# Nanobody variants against a MerR family regulator

The target was a MerR family transcriptional regulator from Bacteroidota.

Target sequence: MLINELSRRTGIPIATLRYYEGYGLITGRPDSSIRSNNYKHYDEETVALVEWIIEAKQAGFTLGEIKQWLNDWFNKRLSVSRKLEIVHKKIAEVDEKISQLRRLKKLLQRGIRDIENDVC

Starting nanobody, numbered sequentially: QLQLVESGGGLVQAGGSMRLSCAASGSKISGEVGWHRQAPGKQRELVAAILAGFTSYDDSVKGRFTISRDNTKNTVYLQMNSLKVEDTAVYYCARMGLFGIFVDYWGQGTQVTVSS

Structure prediction before any mutation:
């Protein structure tokens, strides 16, 4: 399938899919019969890979982390201890974001009181 | 909700072959899928996994087992060849989340018994 079909199948914009390809997360195959053919072809396995990338991004992983994990998965480098390390690191990152959001909420609550007192 | 149903298990003689099927329903099976097994008195272990076109196997089954995916049938397969008595277990299909860190959905399991 061409990139337009891949975009339609995954719901991901073409520009984003080209970014994934440039980053090395997905790979299209050119038509080997004609060197001037710039159209790349993608298969059903690529649809599954894009869907997997989306899930990982929604869980808060960066494309760099996703690429490293995919390489490690292929080489069977992910032990229980390595998996625990990754999860603990991600939990710590989430805890920091929660703290930042709580601080923002308090600032907005103070802002409401300031507006009420100024009679804006 | 995603549901996984294994089939194709049963009794087979050592050296024989068997194909297990993991049919998904409720939604499309996507992401990483693994075949796990649990022998009597042992812990459940991952024996094969598939992510897109990438496959991974436990050393105990490498060269004998093949995992594959048919997206048109929303099904994942485990082809088991050269079966040994030690392959006797309940086999579970699982959809694995977050790079295989945990399992999102388990199937009910299918019994495979290899007799000498």
């Amino acid at each position: 399938m061409l990139i337009n079909e891949l975009s339609r199948r995954t719901g991901i914009p073409i520009a984003t899919l080209r970014y994934y390809e440039g980053y090395g997360l997905i790979t299209g195959r050119p038509d080997s019969s004609i060197r001037s053919n710039n159209y790349k072809h993608y298969d059903e396995e690529t649809v599954a890979l894009v869907e997997w990338i989306i899930e990982a991004k929604q869980a808060g992983f960066t494309l760099g982390e996703i690429k490293q994990w995919l390489n490690d998965w292929f080489n069977k480098r992910l032990s229980v201890s390595r998996k625990l390390e990754i999860v603990h690191k991600k939990i710590a990152e989430v805890d920091e974001k929660i703290s930042q959001l709580r601080r923002l909420k308090k600032l907005l609550q103070r802002g409401i009181r300031d507006i009420e007192n100024d009679v804006c | 909700q995603l549901q996984l149903v294994e089939s194709g298990g049963g009794l087979v003689q050592a050296g024989g072959s068997m194909r297990l099927s993991c049919a998904a329903s409720g939604s499309k099976i996507s992401g990483e899928v693994g075949w796990h097994r649990q022998a009597p008195g042992k812990q459940r272990e991952l024996v094969a996994a598939i992510l897109a076109g990438f496959t991974s196997y436990d050393d105990s089954v490498k060269g004998r087992f093949t995992i594959s995916r048919d997206n048109t049938k929303n099904t994942v397969y485990l082809q088991m060849n050269s079966l040994k008595v030690e392959d006797t277990a309940v086999y579970y299909c699982a959809r694995m989340g977050l790079f295989g860190i945990f399992v999102d959905y388990w199937g009910q399991g299918t019994q495979v018994t290899v007799s000498s």

Every structure and effect on binding described here was predicted by computation, and none was measured.

## CDR contacts around the target's tryptophans

Design 1 introduced T55V in the binder's CDR2, where threonine only grazed target W73. The mutation was predicted to be neutral, and the starting sequence remained the template. Valine found no lasting partner, suggesting that this position contributed little.

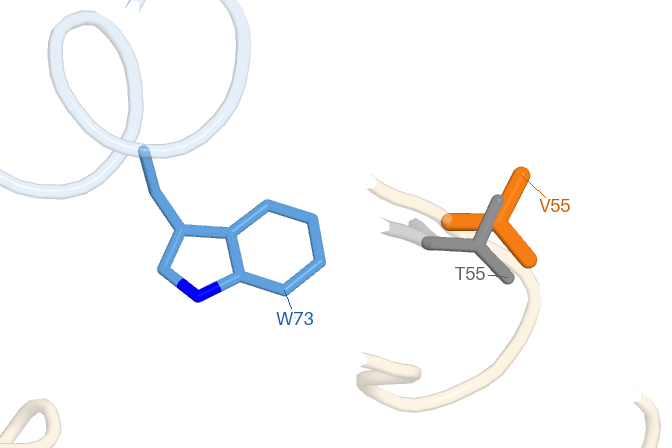
T55V beside target W73, with the old side chain in gray, the new one in orange and target residues in blue. In every panel, a dashed line is a polar contact in that particular model; a bond that most other predictions lack is treated as absent in the text.

Design 2 carried G100V in CDR3, at a glycine whose backbone hydrogen-bonded to target K83. It ranked worse and was set aside. The binder could not be placed reliably, so no contacts explained the loss, although a β-branched residue may have restricted the loop's shape.

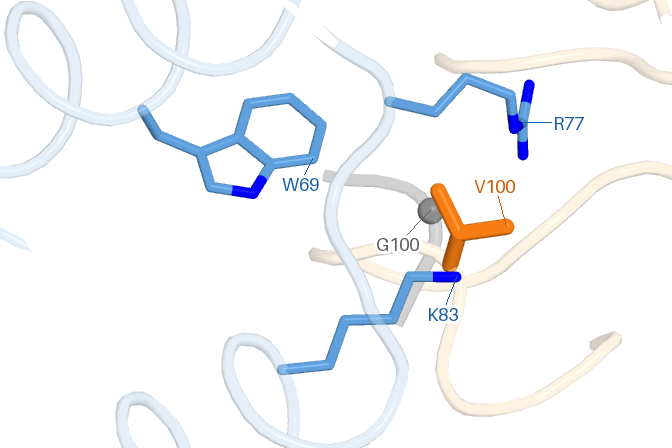
G100V with target W69, R77 and K83.

In design 3, G31A added a methyl group to a CDR1 glycine that brushed target W52. The ranking did not move, nor did the template. Alanine met target A48, while binder E32 shifted its hydrogen bond from target W73 to W52, perhaps an even exchange.

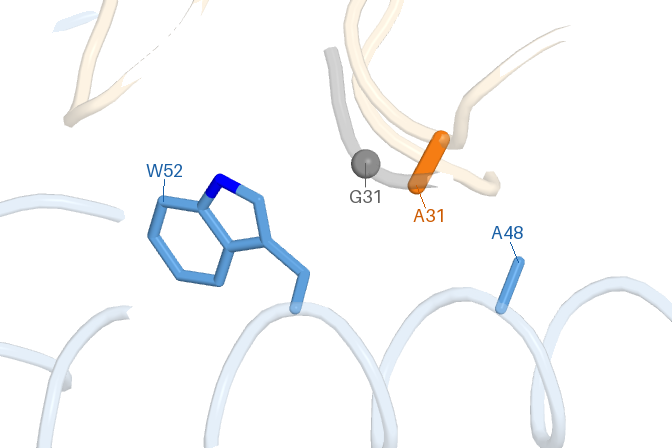
G31A with target A48 and W52.

Design 4 made the neighboring mutation E32I. The glutamate had rested against target W73 and hydrogen-bonded to it. This change was predicted to be beneficial and entered the template. Isoleucine contacted target W73 and F74, and binder L51 and S56 shifted from W73 to F74. These aromatic rings probably suited a hydrocarbon better than a carboxylate, which is costly to remove from water.

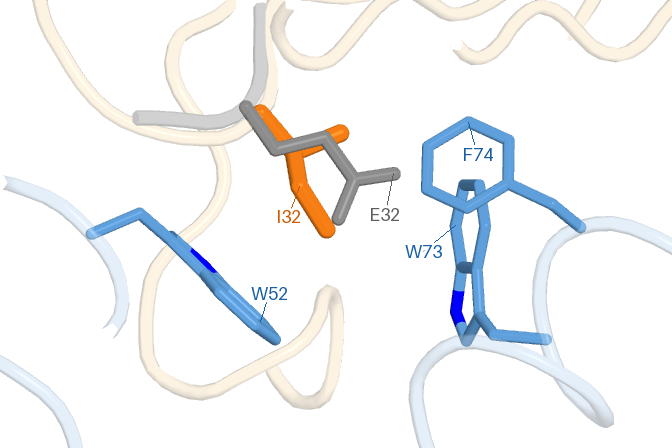
E32I with target W52, W73 and F74.

## The hydrophobic pocket and its acidic edge

Design 5 combined S30A, Y57F and F99W. Binder S30 had no regular partner, and Y57 made a backbone hydrogen bond to target K76. F99, in CDR3, occupied a pocket formed by target W52, A56, F61, I66 and W69. The combination was predicted to be neutral and was not kept. A30 grazed target E51, and F57 retained the backbone bond, which needed no hydroxyl. W99 reached target A59 but lost I66, so the larger ring seemed merely to trade contacts.

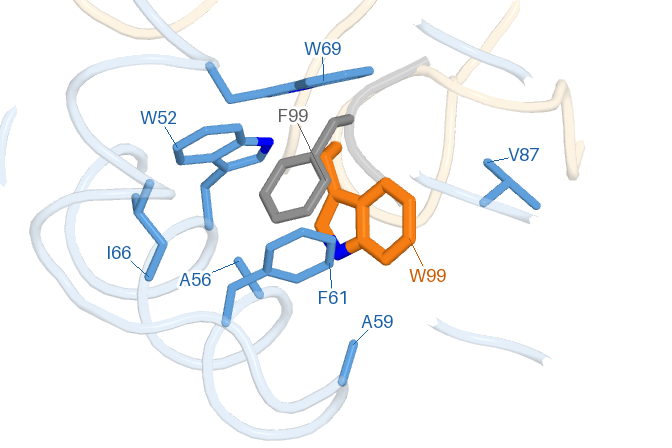
F99W with target W52, A56, A59, F61, I66, W69 and V87.

Design 6 redistributed positive charge through K28R and S30K in CDR1 and R95S in CDR3. K28 had formed a salt bridge with target E51 and R95 another with target E55, while S30 was unengaged. The result was a predicted gain, and all three mutations joined the template. R28 kept the E51 bridge, K30 took over the E55 bridge, and S95 made no steady contact. Binder L98 also gained contact with E55 and a backbone hydrogen bond to target W52. Approaching E55 from CDR1 may have let CDR3 settle closer, but no single mutation could be credited.

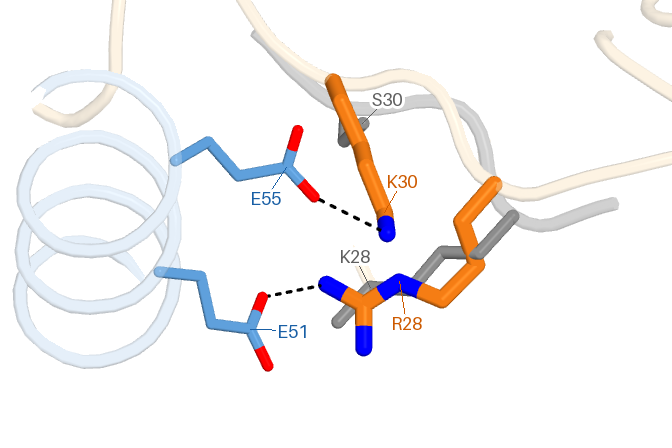
K28R and S30K with target E51 and E55.

In design 7, F54W enlarged a CDR2 ring that lay against target L49, L70 and F74. Neither gain nor loss was predicted, and the template stood. Tryptophan kept L70 and F74 and exchanged L49 for target N71. Either aromatic side chain apparently covered this largely nonpolar patch adequately.

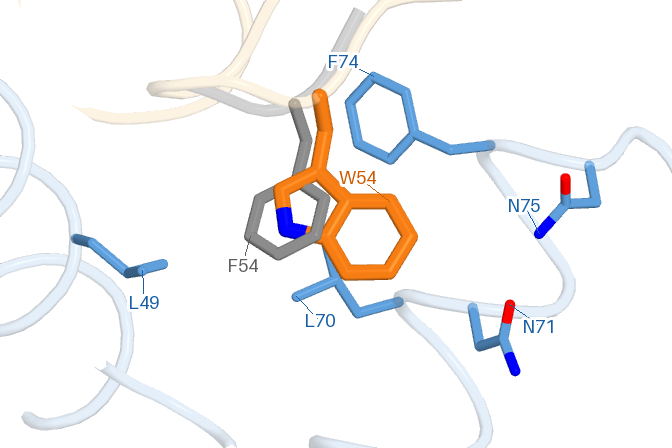
F54W with target L49, L70, N71, F74 and N75.

Design 8 brought together R28K, I50W and F99Y. R28 had paired with target E51, I50 in CDR2 had skimmed target F74, and F99 had filled the pocket, with backbone hydrogen bonds to target W69 and W73. This design ranked far worse and was dropped. K28 preserved the salt bridge and W50 made only glancing contacts, but Y99 retained just target F61 and W69 and lost both hydrogen bonds. A hydroxyl may have been unwelcome in the nonpolar pocket, although the bulk of W50 could also have been responsible.

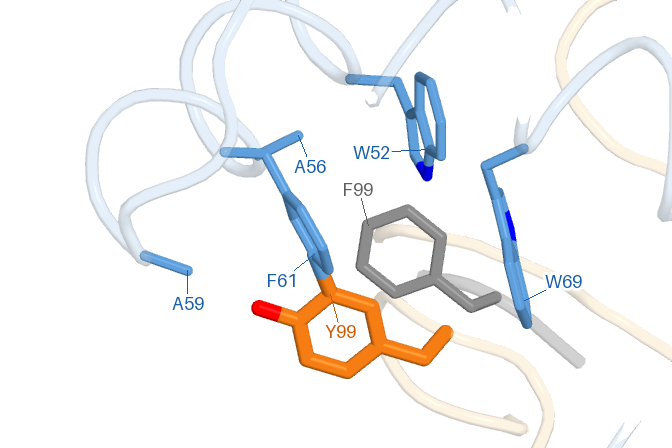
F99Y with target W52, A56, A59, F61 and W69.

## The surface around target W73, F74 and K76

Design 9 returned to CDR3 with G100M, at a glycine that now only brushed target W73. It ranked about level with the template, which was retained. Methionine reached target W69 and F74, but binder I32 lost target W73 and F74, possibly cancelling the benefit. An unbranched side chain may have fitted this loop more easily than valine, though the two were tried on different templates.

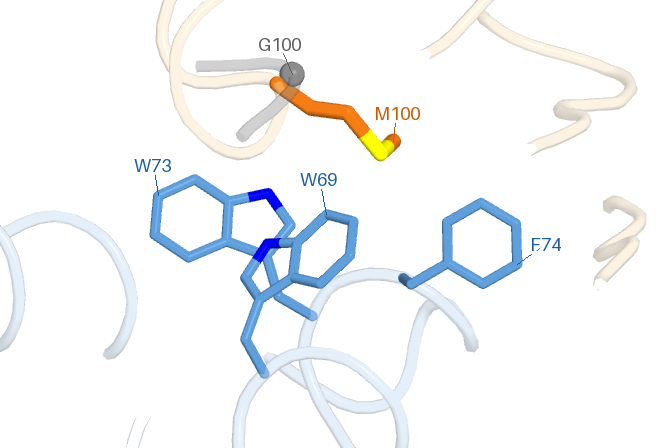
G100M with target W69, W73 and F74.

Design 10 enlarged three small residues through G31S, A52N and S56W. G31 had lightly touched target W52, while A52 and S56, in CDR2, had sat against target L49 and F74, respectively. A large predicted loss followed, and none was carried forward. No dependable binding geometry emerged. Crowding was a plausible cause, but it could not be traced to one position.

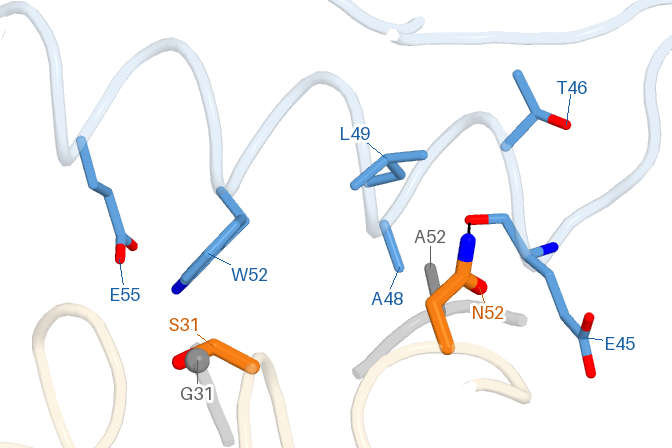
A52N and G31S with target E45, T46, A48, L49, W52 and E55.

In design 11, D58E lengthened an acidic CDR2 residue at the fringe of target K76. The mutation was predicted to be neutral and was not adopted. Glutamate touched the lysine just as faintly, so its extra reach produced no salt bridge.

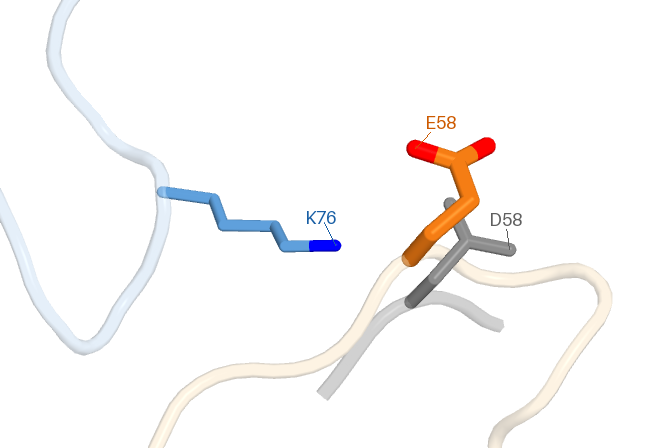
D58E with target K76.

Design 12 used I32V to remove one carbon from the side chain lying against target W73 and F74. This was predicted to be deleterious, and isoleucine stayed. Valine held F74 but lost W73, suggesting that the position needed enough length to span both rings as well as nonpolar character.

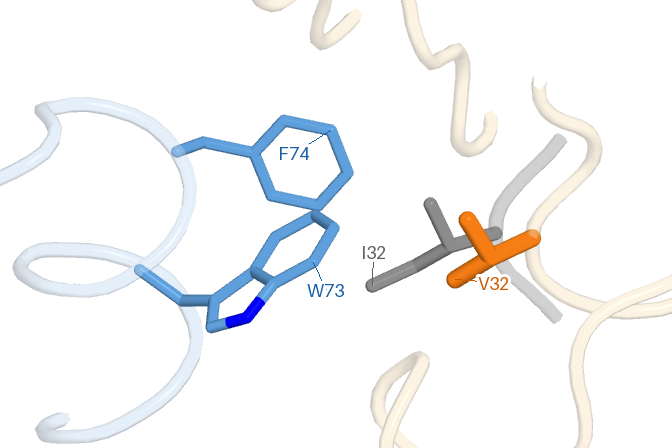
I32V with target W73 and F74.

## CDR3 and its neighbors at the pocket

Design 13 introduced L98R. The leucine had contacted target W52 and E55 and made a backbone hydrogen bond to W52. The design ranked worse, leaving the template unchanged. Arginine lay alongside E55 without forming a salt bridge and lost W52, while the bridge from binder K30 to E55 disappeared. The added charge apparently did not repay the loss of leucine's nonpolar fit.

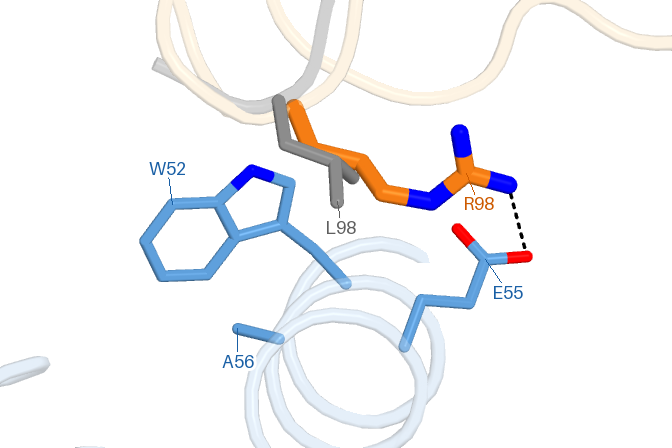
L98R with target W52, E55 and A56.

In design 14, I101F replaced a side chain nestled against target W69 and V87. The predicted effect was neutral, so the template kept isoleucine. Phenylalanine retained V87 and left W69 for target K83 and I86, probably covering a comparable surface.

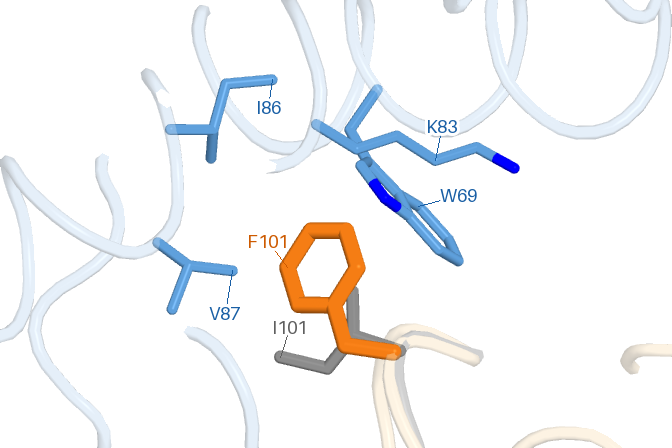
I101F with target W69, K83, I86 and V87.

Design 15 changed the pocket residue alone, with F99M. In the template, phenylalanine touched target W52, A56, F61 and W69, having lost I66 in design 6. The mutation brought a predicted gain, and this design became the template. Methionine kept those partners and recovered I66, although of the backbone bonds to target W69 and W73 only the first remained. Its flexible chain may have followed the pocket's shape better than a rigid ring. Elsewhere, binder N71 gained contact with target E44 and a hydrogen bond to E45, while binder K30 lost its salt bridge.

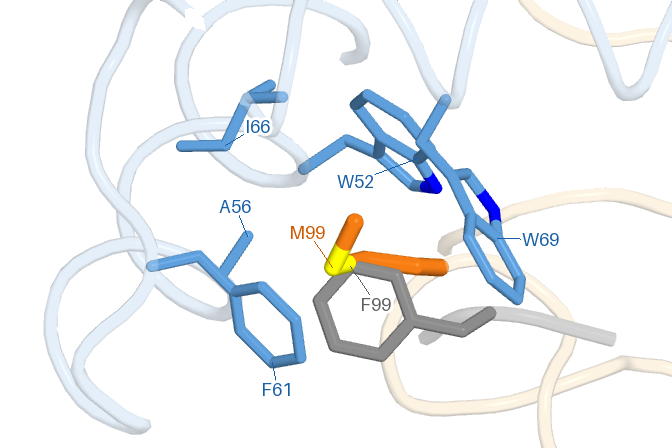
F99M with target W52, A56, F61, I66 and W69.

Design 16 combined R28N, I32L and M99F. By then R28 only grazed target E51, I32 contacted target W52, W73 and F74, and M99 filled the pocket. The set was predicted to be deleterious and was discarded. N28 had no stable partner, L32 lost target W52, and F99 again missed target I66. Undoing the preceding gain probably contributed, but the effects of the other two mutations could not be separated.

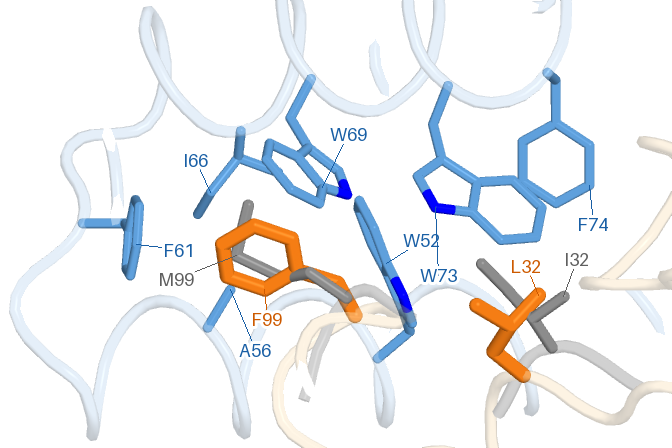
M99F and I32L with target W52, A56, F61, I66, W69, W73 and F74.

## The whole interface

Design 15 was the best overall. It carried K28R, S30K, E32I, R95S and F99M, ranked far better than the start, and had a confidently predicted interface.

Final sequence: QLQLVESGGGLVQAGGSMRLSCAASGSRIKGIVGWHRQAPGKQRELVAAILAGFTSYDDSVKGRFTISRDNTKNTVYLQMNSLKVEDTAVYYCASMGLMGIFVDYWGQGTQVTVSS

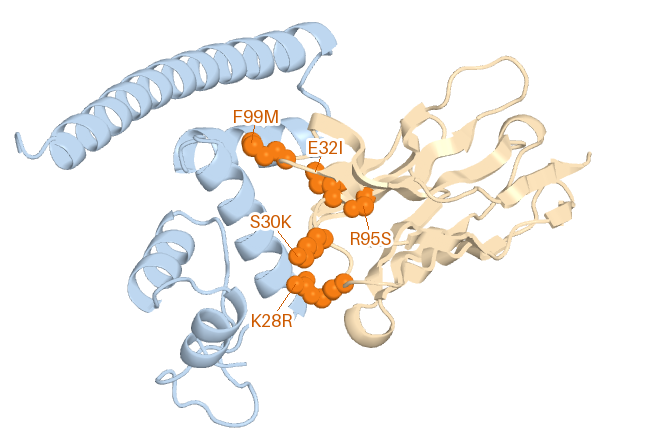
The final complex, with the target in pale blue, the binder in pale orange and the side chains that differ from the start as orange spheres.

The predictions favored nonpolar side chains shaped to two target surfaces. In the pocket of W52, A56, F61, I66 and W69, methionine was preferred at binder position 99, flanked by leucine at 98 and either isoleucine or phenylalanine at 101. Over target W73 and F74, isoleucine was preferred at binder position 32, supported by binder L46, L51, S56 and M96 and an aromatic residue at 54. Basic residues at binder positions 28 and 30 were favored as a set with serine at 95, although their salt bridges to the acidic edge did not persist in the final model.

The predictions argued against glutamate or the shorter valine at binder position 32, arginine at 98 and valine at 100. The largest losses came from combinations: one that included tyrosine at 99 and tryptophan at 50, and one that enlarged the small residues at 31, 52 and 56 together. Overall, they favored a close nonpolar fit over added bulk.